# Mutating a nanobody against the chaperone SpaK

The target is SpaK, a type III secretion system chaperone from Burkholderiaceae.

Target sequence: MNVDVVTLVKESLDKMGCGSAIAGELDVHSPICIDFNAMPSMYVEAEGDKVTLWATLDYAGNAQLSRAASDLLEFMLPRGSEIFVCRRPLLSLVDDSLVLHARVEDDFLADADTFMKALEAFYEDLCGVFEILER

Starting nanobody, numbered sequentially rather than by an antibody scheme: EVQLVESGGGLVQPGGSLRLSCAASGFSLSDYHNSWVRQAPGKGLEWIGRISVFGLTYYNPSLKSLVTISRDNSKNTLYLQMNSLRAEDTATYYCATSRRGTPDPSALHYWGQGTTVTVSS

Co-folded model of the target and the binder:
Amino acid sequence: MNVDVVTLVKESLDKMGCGSAIAGELDVHSPICIDFNAMPSMYVEAEGDKVTLWATLDYAGNAQLSRAASDLLEFMLPRGSEIFVCRRPLLSLVDDSLVLHARVEDDFLADADTFMKALEAFYEDLCGVFEILER
Amino acid sequence: EVQLVESGGGLVQPGGSLRLSCAASGFSLSDYHNSWVRQAPGKGLEWIGRISVFGLTYYNPSLKSLVTISRDNSKNTLYLQMNSLRAEDTATYYCATSRRGTPDPSALHYWGQGTTVTVSS
Repeated sequence: MNVDVVTLVKESLDKMGCGSAIAGELDVHSPICIDFNAMPSMYVEAEGDKVTLWATLDYAGNAQLSRAASDLLEFMLPRGSEIFVCRRPLLSLVDDSLVLHARVEDDFLADADTFMKALEAFYEDLCGVFEILER
Repeated sequence: EVQLVESGGGLVQPGGSLRLSCAASGFSLSDYHNSWVRQAPGKGLEWIGRISVFGLTYYNPSLKSLVTISRDNSKNTLYLQMNSLRAEDTATYYCATSRRGTPDPSALHYWGQGTTVTVSS
């Protein structure tokens, strides 16, 4: 069953209040962008019945990753939840950017209340990775 | 210029209720996680709960039934509602912010000055 990600995101963000941060017009064929004042933007992308959350982080080269590696492992290893497929987001190097991404488990796509938990769980991991990479 | 100011403390009788406020200026509370923490006289810091960037609330399990946290983004103000107050709830109450959600008071970044609640008959 295809997920109505536009409705899901809109209803979830309405629960956040007036500071809702959807950037631009919503298009069912494009990722939905959620802007934050203090953090990188989060994207919500649907492909059929699968929903992926992702964010792009600045990549300053291998020296940055070498400096951050042990802290990233210490942050990520104990983390895990039933919200994400494979329990936690993945960090990938795509072209010249680091991308944090996760597929949301179907149980957390059921309504706005459950999806809001997925948005927050991803945001928490994004904050941790972002802070470590800025060290 | 960045400021958190708690208010609403004072003397209250056992069994009473009290609502504390935390007004933020110089930044938006909705950009961060916002926590309430208390410190009873001669005791360490006790995390009460938080409201997340997304508006989800998390509570210390021992206090969950007694407190409610809310935030009014249009007033840039955080609230703590406390009910059925007891003498052991006498403490200085602080609001604080963090980038990450955490129940650990030592990881909270910016703190208010505190407001004192005394529960006494």

All structures and binding changes here come from a computational model that scores predicted interfaces, not from measurements.

## 1. What does D to F at position 31 of the binder do?

Prediction: The candidate scores far below the starting design. D31, in the CDR1 loop, hydrogen-bonds to the target's N37. Phenylalanine's side chain cannot make that bond, which may be why the model finds no convincing placement for this binder.

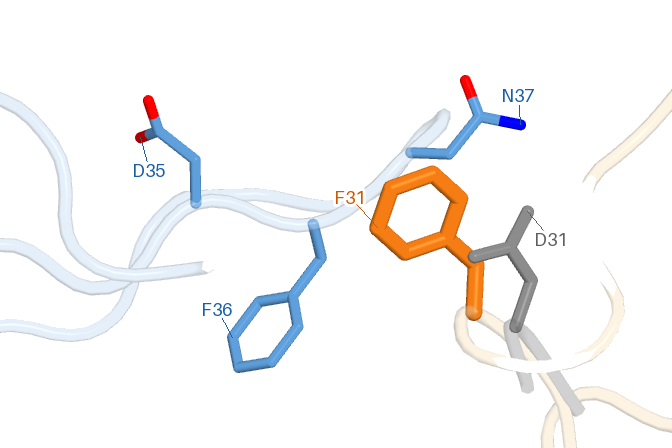
D to F at position 31 near target D35, F36 and N37, with the old side chain gray, the new one orange and target residues blue. Only one of the repeated predictions is pictured each time, with dashes for its possible hydrogen bonds; the description keeps to bonds found in a majority of the models.

## 2. How does L to Y at position 56 fare?

Prediction: The modelled interaction gets much weaker. L56, in CDR2, rests against target M116, K117 and E120. The mutant has no reliable pose, but tyrosine's polar hydroxyl may be a poor match for a largely hydrophobic contact.

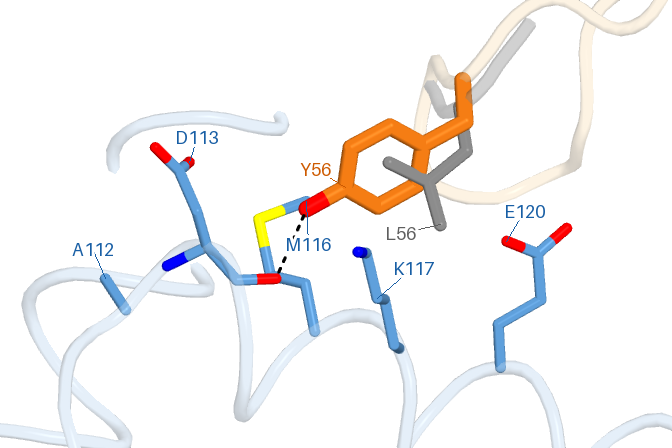
L to Y at position 56, beside target M116, K117 and E120.

## 3. What about R to N at position 99?

Prediction: It ranks worse. In CDR3, R99 lies along target M39, C127 and F130 and forms salt bridges with E131 and E134. Short, neutral asparagine probably lacks the reach and charge to replace it, though its own contacts are uncertain.

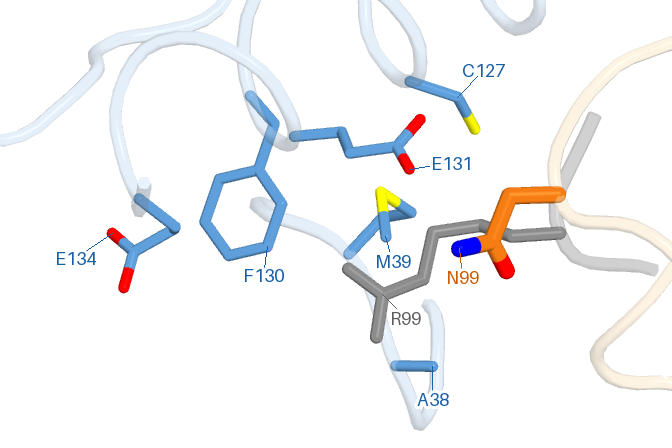
R to N at position 99, with target M39, F130, E131 and E134.

## 4. What if F to V at position 54 joins R to W at position 100?

Prediction: The pair comes out far behind, without a dependable pose. Binder F54 nestles among target M16, F36, L119, E120 and Y123, while binder R100 touches target F75 and E131. Valine may underfill that mostly hydrophobic pocket, but either mutation could be responsible.

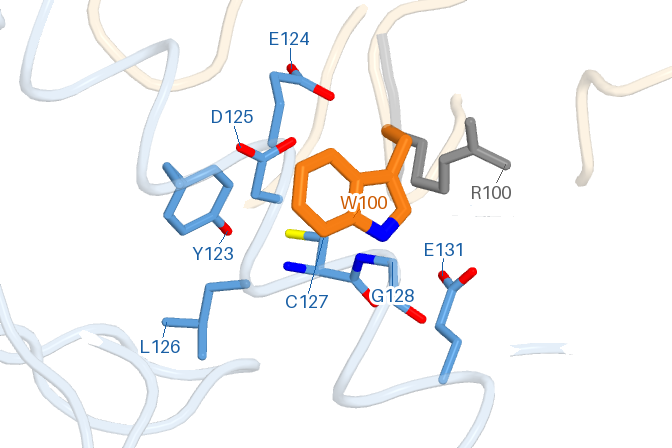
R to W at position 100, laid onto the earlier design's pose near target E124, C127 and E131.

## 5. What happens with V to Y at position 53?

Prediction: This candidate is predicted to bind much more weakly. V53 sits against the target's Y123, and a large ring may not fit in its place. The mutant's placement is too uncertain to confirm that.

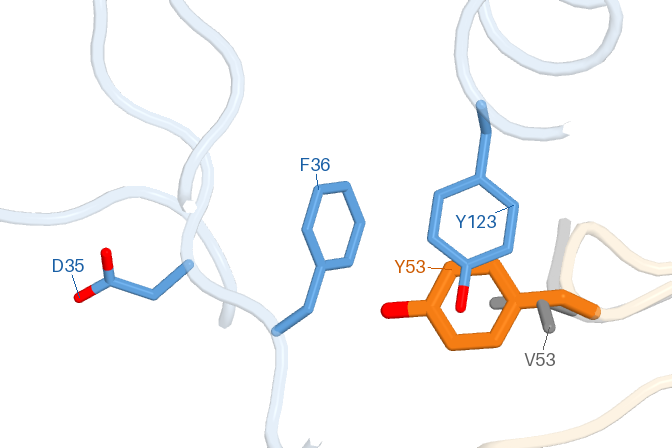
V to Y at position 53, near target D35, F36 and Y123.

## 6. How does G to V at position 101 compare?

Prediction: It ranks far worse, and no trustworthy pose emerges. The backbone of G101 hydrogen-bonds to target E124. A branched side chain could crowd this spot or restrict the shape of CDR3.

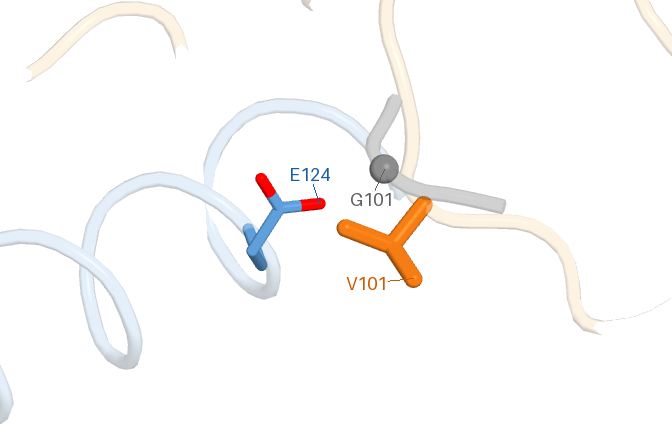
G to V at position 101, beside target E124.

## 7. What comes of H to R at position 33 with S to D at position 52?

Prediction: Together they score far below the starting design. Binder H33 and S52 hydrogen-bond to target E124 and E120, respectively. Aspartate might repel E120, or arginine might be too long; with two mutations and no settled pose, the cause stays open.

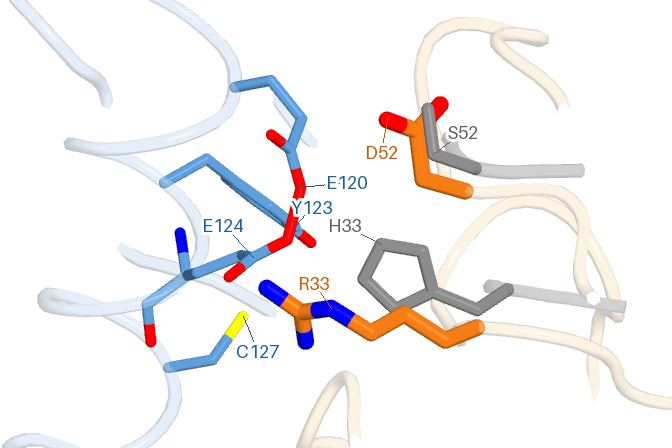
H to R at position 33 and S to D at position 52, with target E120, Y123, E124 and C127.

## 8. What about L to F at position 56 with R to S at position 100?

Prediction: The candidate comes out ahead and becomes the best design so far. F56 keeps leucine's contacts and also reaches target M16, plausibly covering the hydrophobic surface more fully. S100 still touches target E131 but gives up F75.

Elsewhere, binder R50 gains a salt bridge to target E124, while binder G101 loses its hydrogen bond to that residue. Both mutations carry forward, and neither can be credited alone.

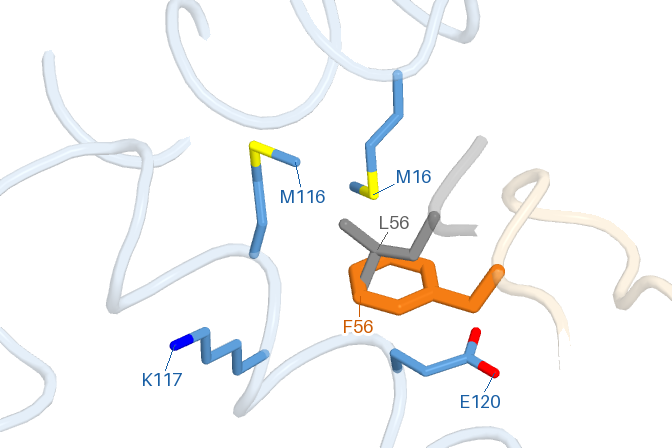
L to F at position 56, with target M16, M116, K117 and E120.

## 9. What does F to H at position 56 do?

Prediction: The modelled interaction becomes far weaker than in the best design so far. Histidine is smaller and more polar, so it probably suits the target's M16 and M116 less well than phenylalanine. The model cannot place it reliably.

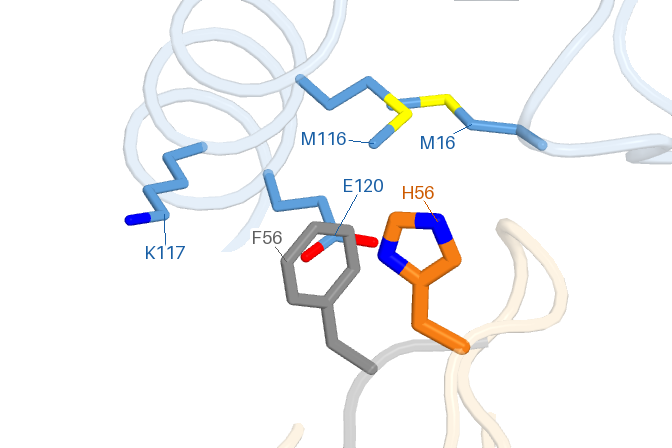
F to H at position 56, near target M16, M116, K117 and E120.

## 10. How does D to P at position 31 fare?

Prediction: It falls far behind in the prediction, with its pose unresolved. Like phenylalanine earlier, proline removes the side chain that hydrogen-bonds to target N37. It may also distort CDR1.

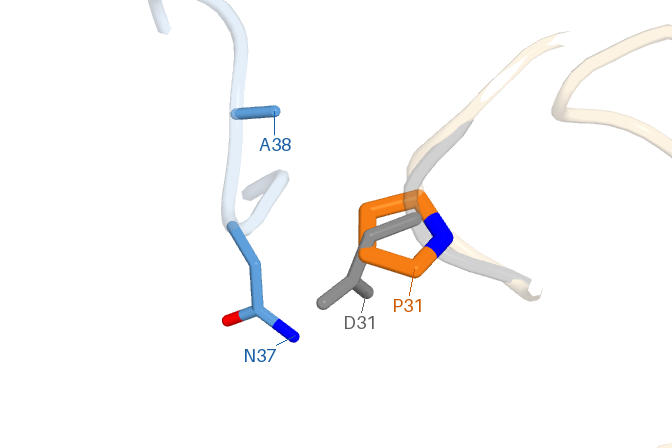
D to P at position 31, laid onto the earlier design's pose beside target N37 and A38.

## 11. What happens with F to I at position 54?

Prediction: The candidate ranks far worse. F54 occupies the target pocket lined by M16, C18, F36, L119, E120 and Y123. Isoleucine is hydrophobic too, yet yields no credible pose, suggesting that the ring's size and flat shape matter.

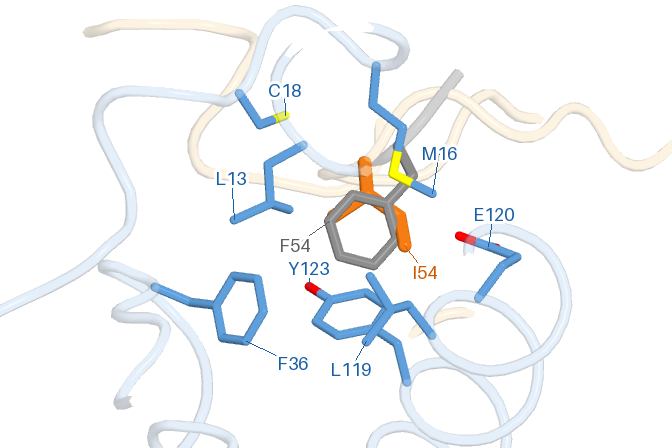
F to I at position 54, among target M16, C18, F36, L119 and Y123.

## 12. How does F to K at position 56 compare?

Prediction: Binding is expected to be much weaker. Lysine replaces the ring lying against target M16 and M116 and could bring a positive charge close to K117. Both might hurt, although the new contacts cannot be resolved.

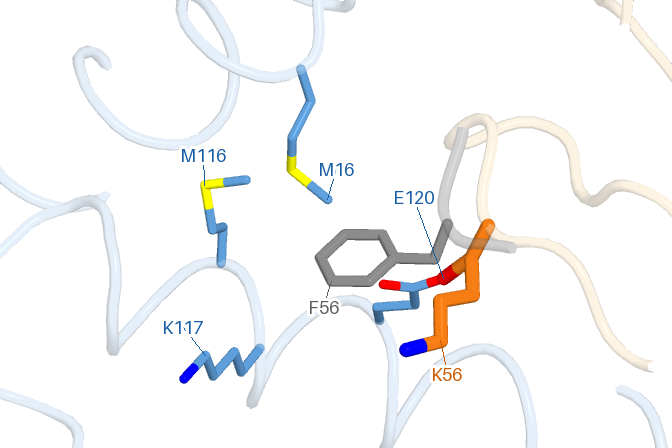
F to K at position 56, beside target M16, M116, K117 and E120.

## 13. What about G to H at position 101?

Prediction: It scores below the best design so far. Glycine now only grazes target E124, whereas histidine reaches target F75. Binder H33 meanwhile loses its packing against E124, so the added bulk may shift the neighbouring fit.

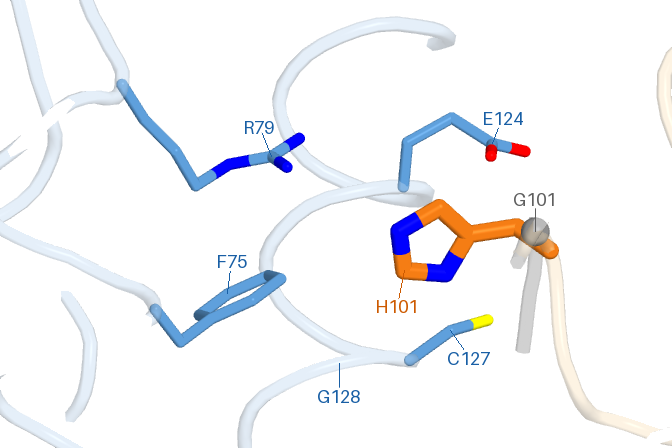
G to H at position 101, with target F75, R79 and E124.

## 14. What does S to T at position 28 do?

Prediction: The candidate ranks better, and T28 carries forward. Neither residue makes a lasting target contact from this CDR1 position. Binder H33 gains contact with target Y123, and binder S100 gains a hydrogen bond to target E131. Any effect is presumably indirect, and the contacts do not show how it arises.

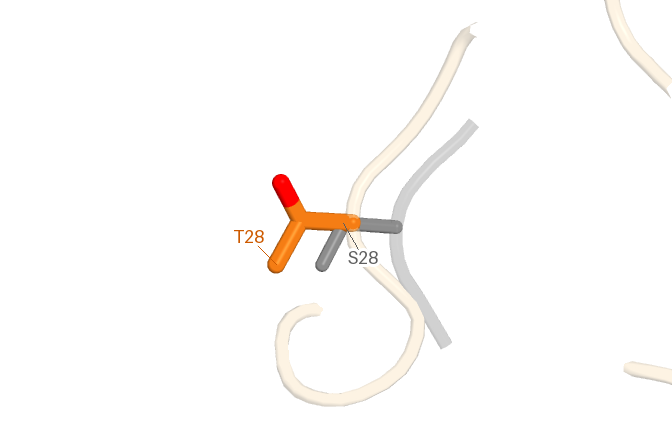
S to T at position 28, with no target residue close enough to draw.

## 15. How does H to S at position 33 fare?

Prediction: It is predicted to bind more tightly, so S33 joins the best design so far. Histidine touches target Y123, E124 and C127 and hydrogen-bonds to E124; serine makes no consistent contact. Those losses do not explain the gain, though a smaller residue might relieve crowding.

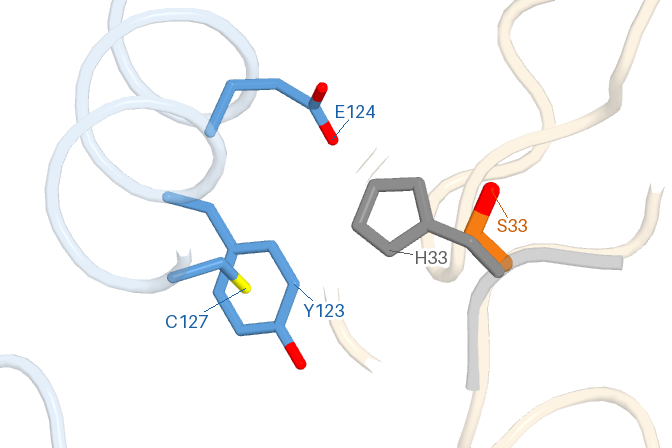
H to S at position 33, near target Y123, E124 and C127.

## 16. What happens with Y to V at position 58?

Prediction: The modelled interaction weakens sharply. Y58, in CDR2, hydrogen-bonds to target E120, while valine makes no stable contact. Binder R50 switches its salt bridge from target E124 to E120, binder F54 loses target C18, and binder R99 loses its bridge to target E134. New CDR3 hydrogen bonds to E124 apparently fail to compensate.

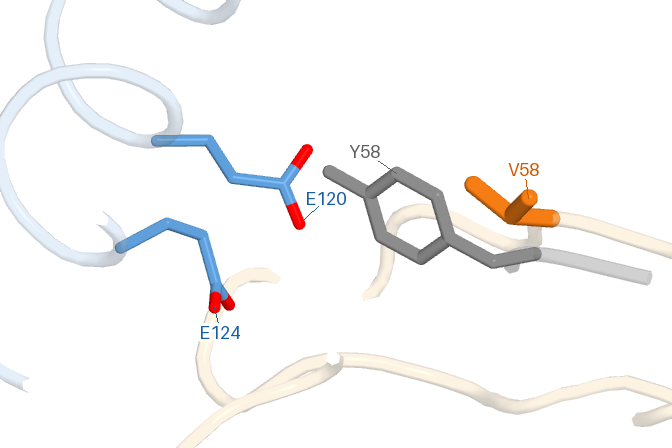
Y to V at position 58, with target E120 and E124.

## 17. What if F to Y at position 56 joins G to T at position 101?

Prediction: The pair ranks worse. Y56 retains target M116, K117 and E120 but loses M16, while T101 meets target E124 more fully than glycine does. Binder F54 and S100 also lose target C18 and C127, respectively. Earlier candidates cast suspicion on both mutations, and this one cannot separate them.

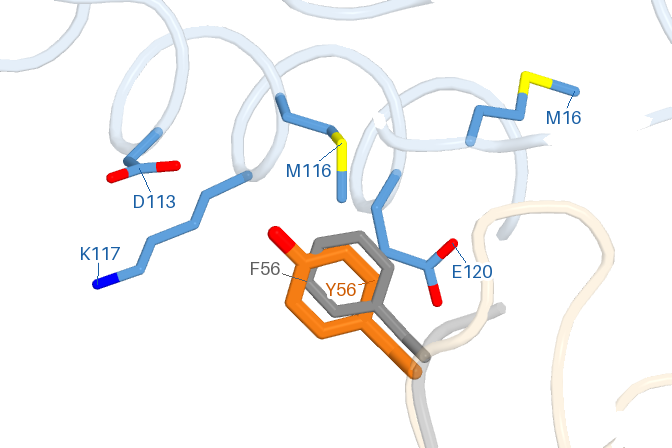
F to Y at position 56, beside target M16, M116, K117 and E120.

## 18. How does Y to E at position 58 compare?

Prediction: It scores far below the best design so far. Glutamate loses the hydrogen bond to target E120 and may be repelled by it. Despite some new contacts elsewhere, binder F54 and R99 again lose target C18 and E134. Since neutral valine also does poorly, losing tyrosine is likely the common cause.

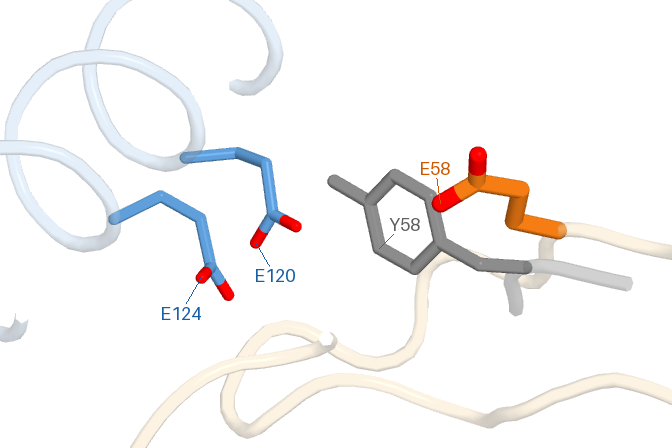
Y to E at position 58, near target E120 and E124.

## What SpaK wants from a binder

The overall best is candidate 15, carrying S to T at position 28, H to S at position 33, L to F at position 56 and R to S at position 100. It ranks far better than the start, and its predicted interface is moderately confident.

Final sequence: EVQLVESGGGLVQPGGSLRLSCAASGFTLSDYSNSWVRQAPGKGLEWIGRISVFGFTYYNPSLKSLVTISRDNSKNTLYLQMNSLRAEDTATYYCATSRSGTPDPSALHYWGQGTTVTVSS

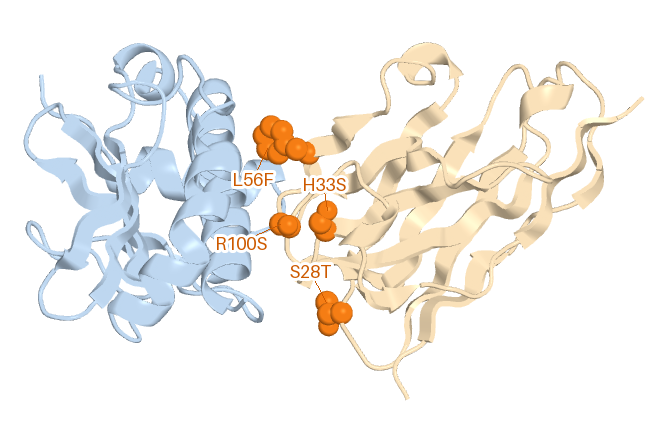
The final complex, with the target pale blue, the binder pale orange and side chains that differ from the start as orange spheres.

The predictions favor a hydrophobic core in CDR2: phenylalanine at position 54 in the target pocket around M16, F36, L119 and Y123, another at 56 against target M16 and M116, and a compact valine at 53.

Around that core, they favor polar partners for a largely acidic rim. Binder S52 and Y58 hydrogen-bond to target E120, binder R50 and R99 form salt bridges with target E124 and E134, and binder D31 hydrogen-bonds to target N37. Small residues suit binder positions 33 and 101. Serine at 100 bonds to target E131, though its benefit is never isolated, and threonine at 28 seems to help indirectly.

The predictions argue against replacing the ring at 54 with an aliphatic side chain, putting polar or charged groups at 56, adding bulk at 53 or 101, and giving up the bonds made by binder D31, Y58 and R99.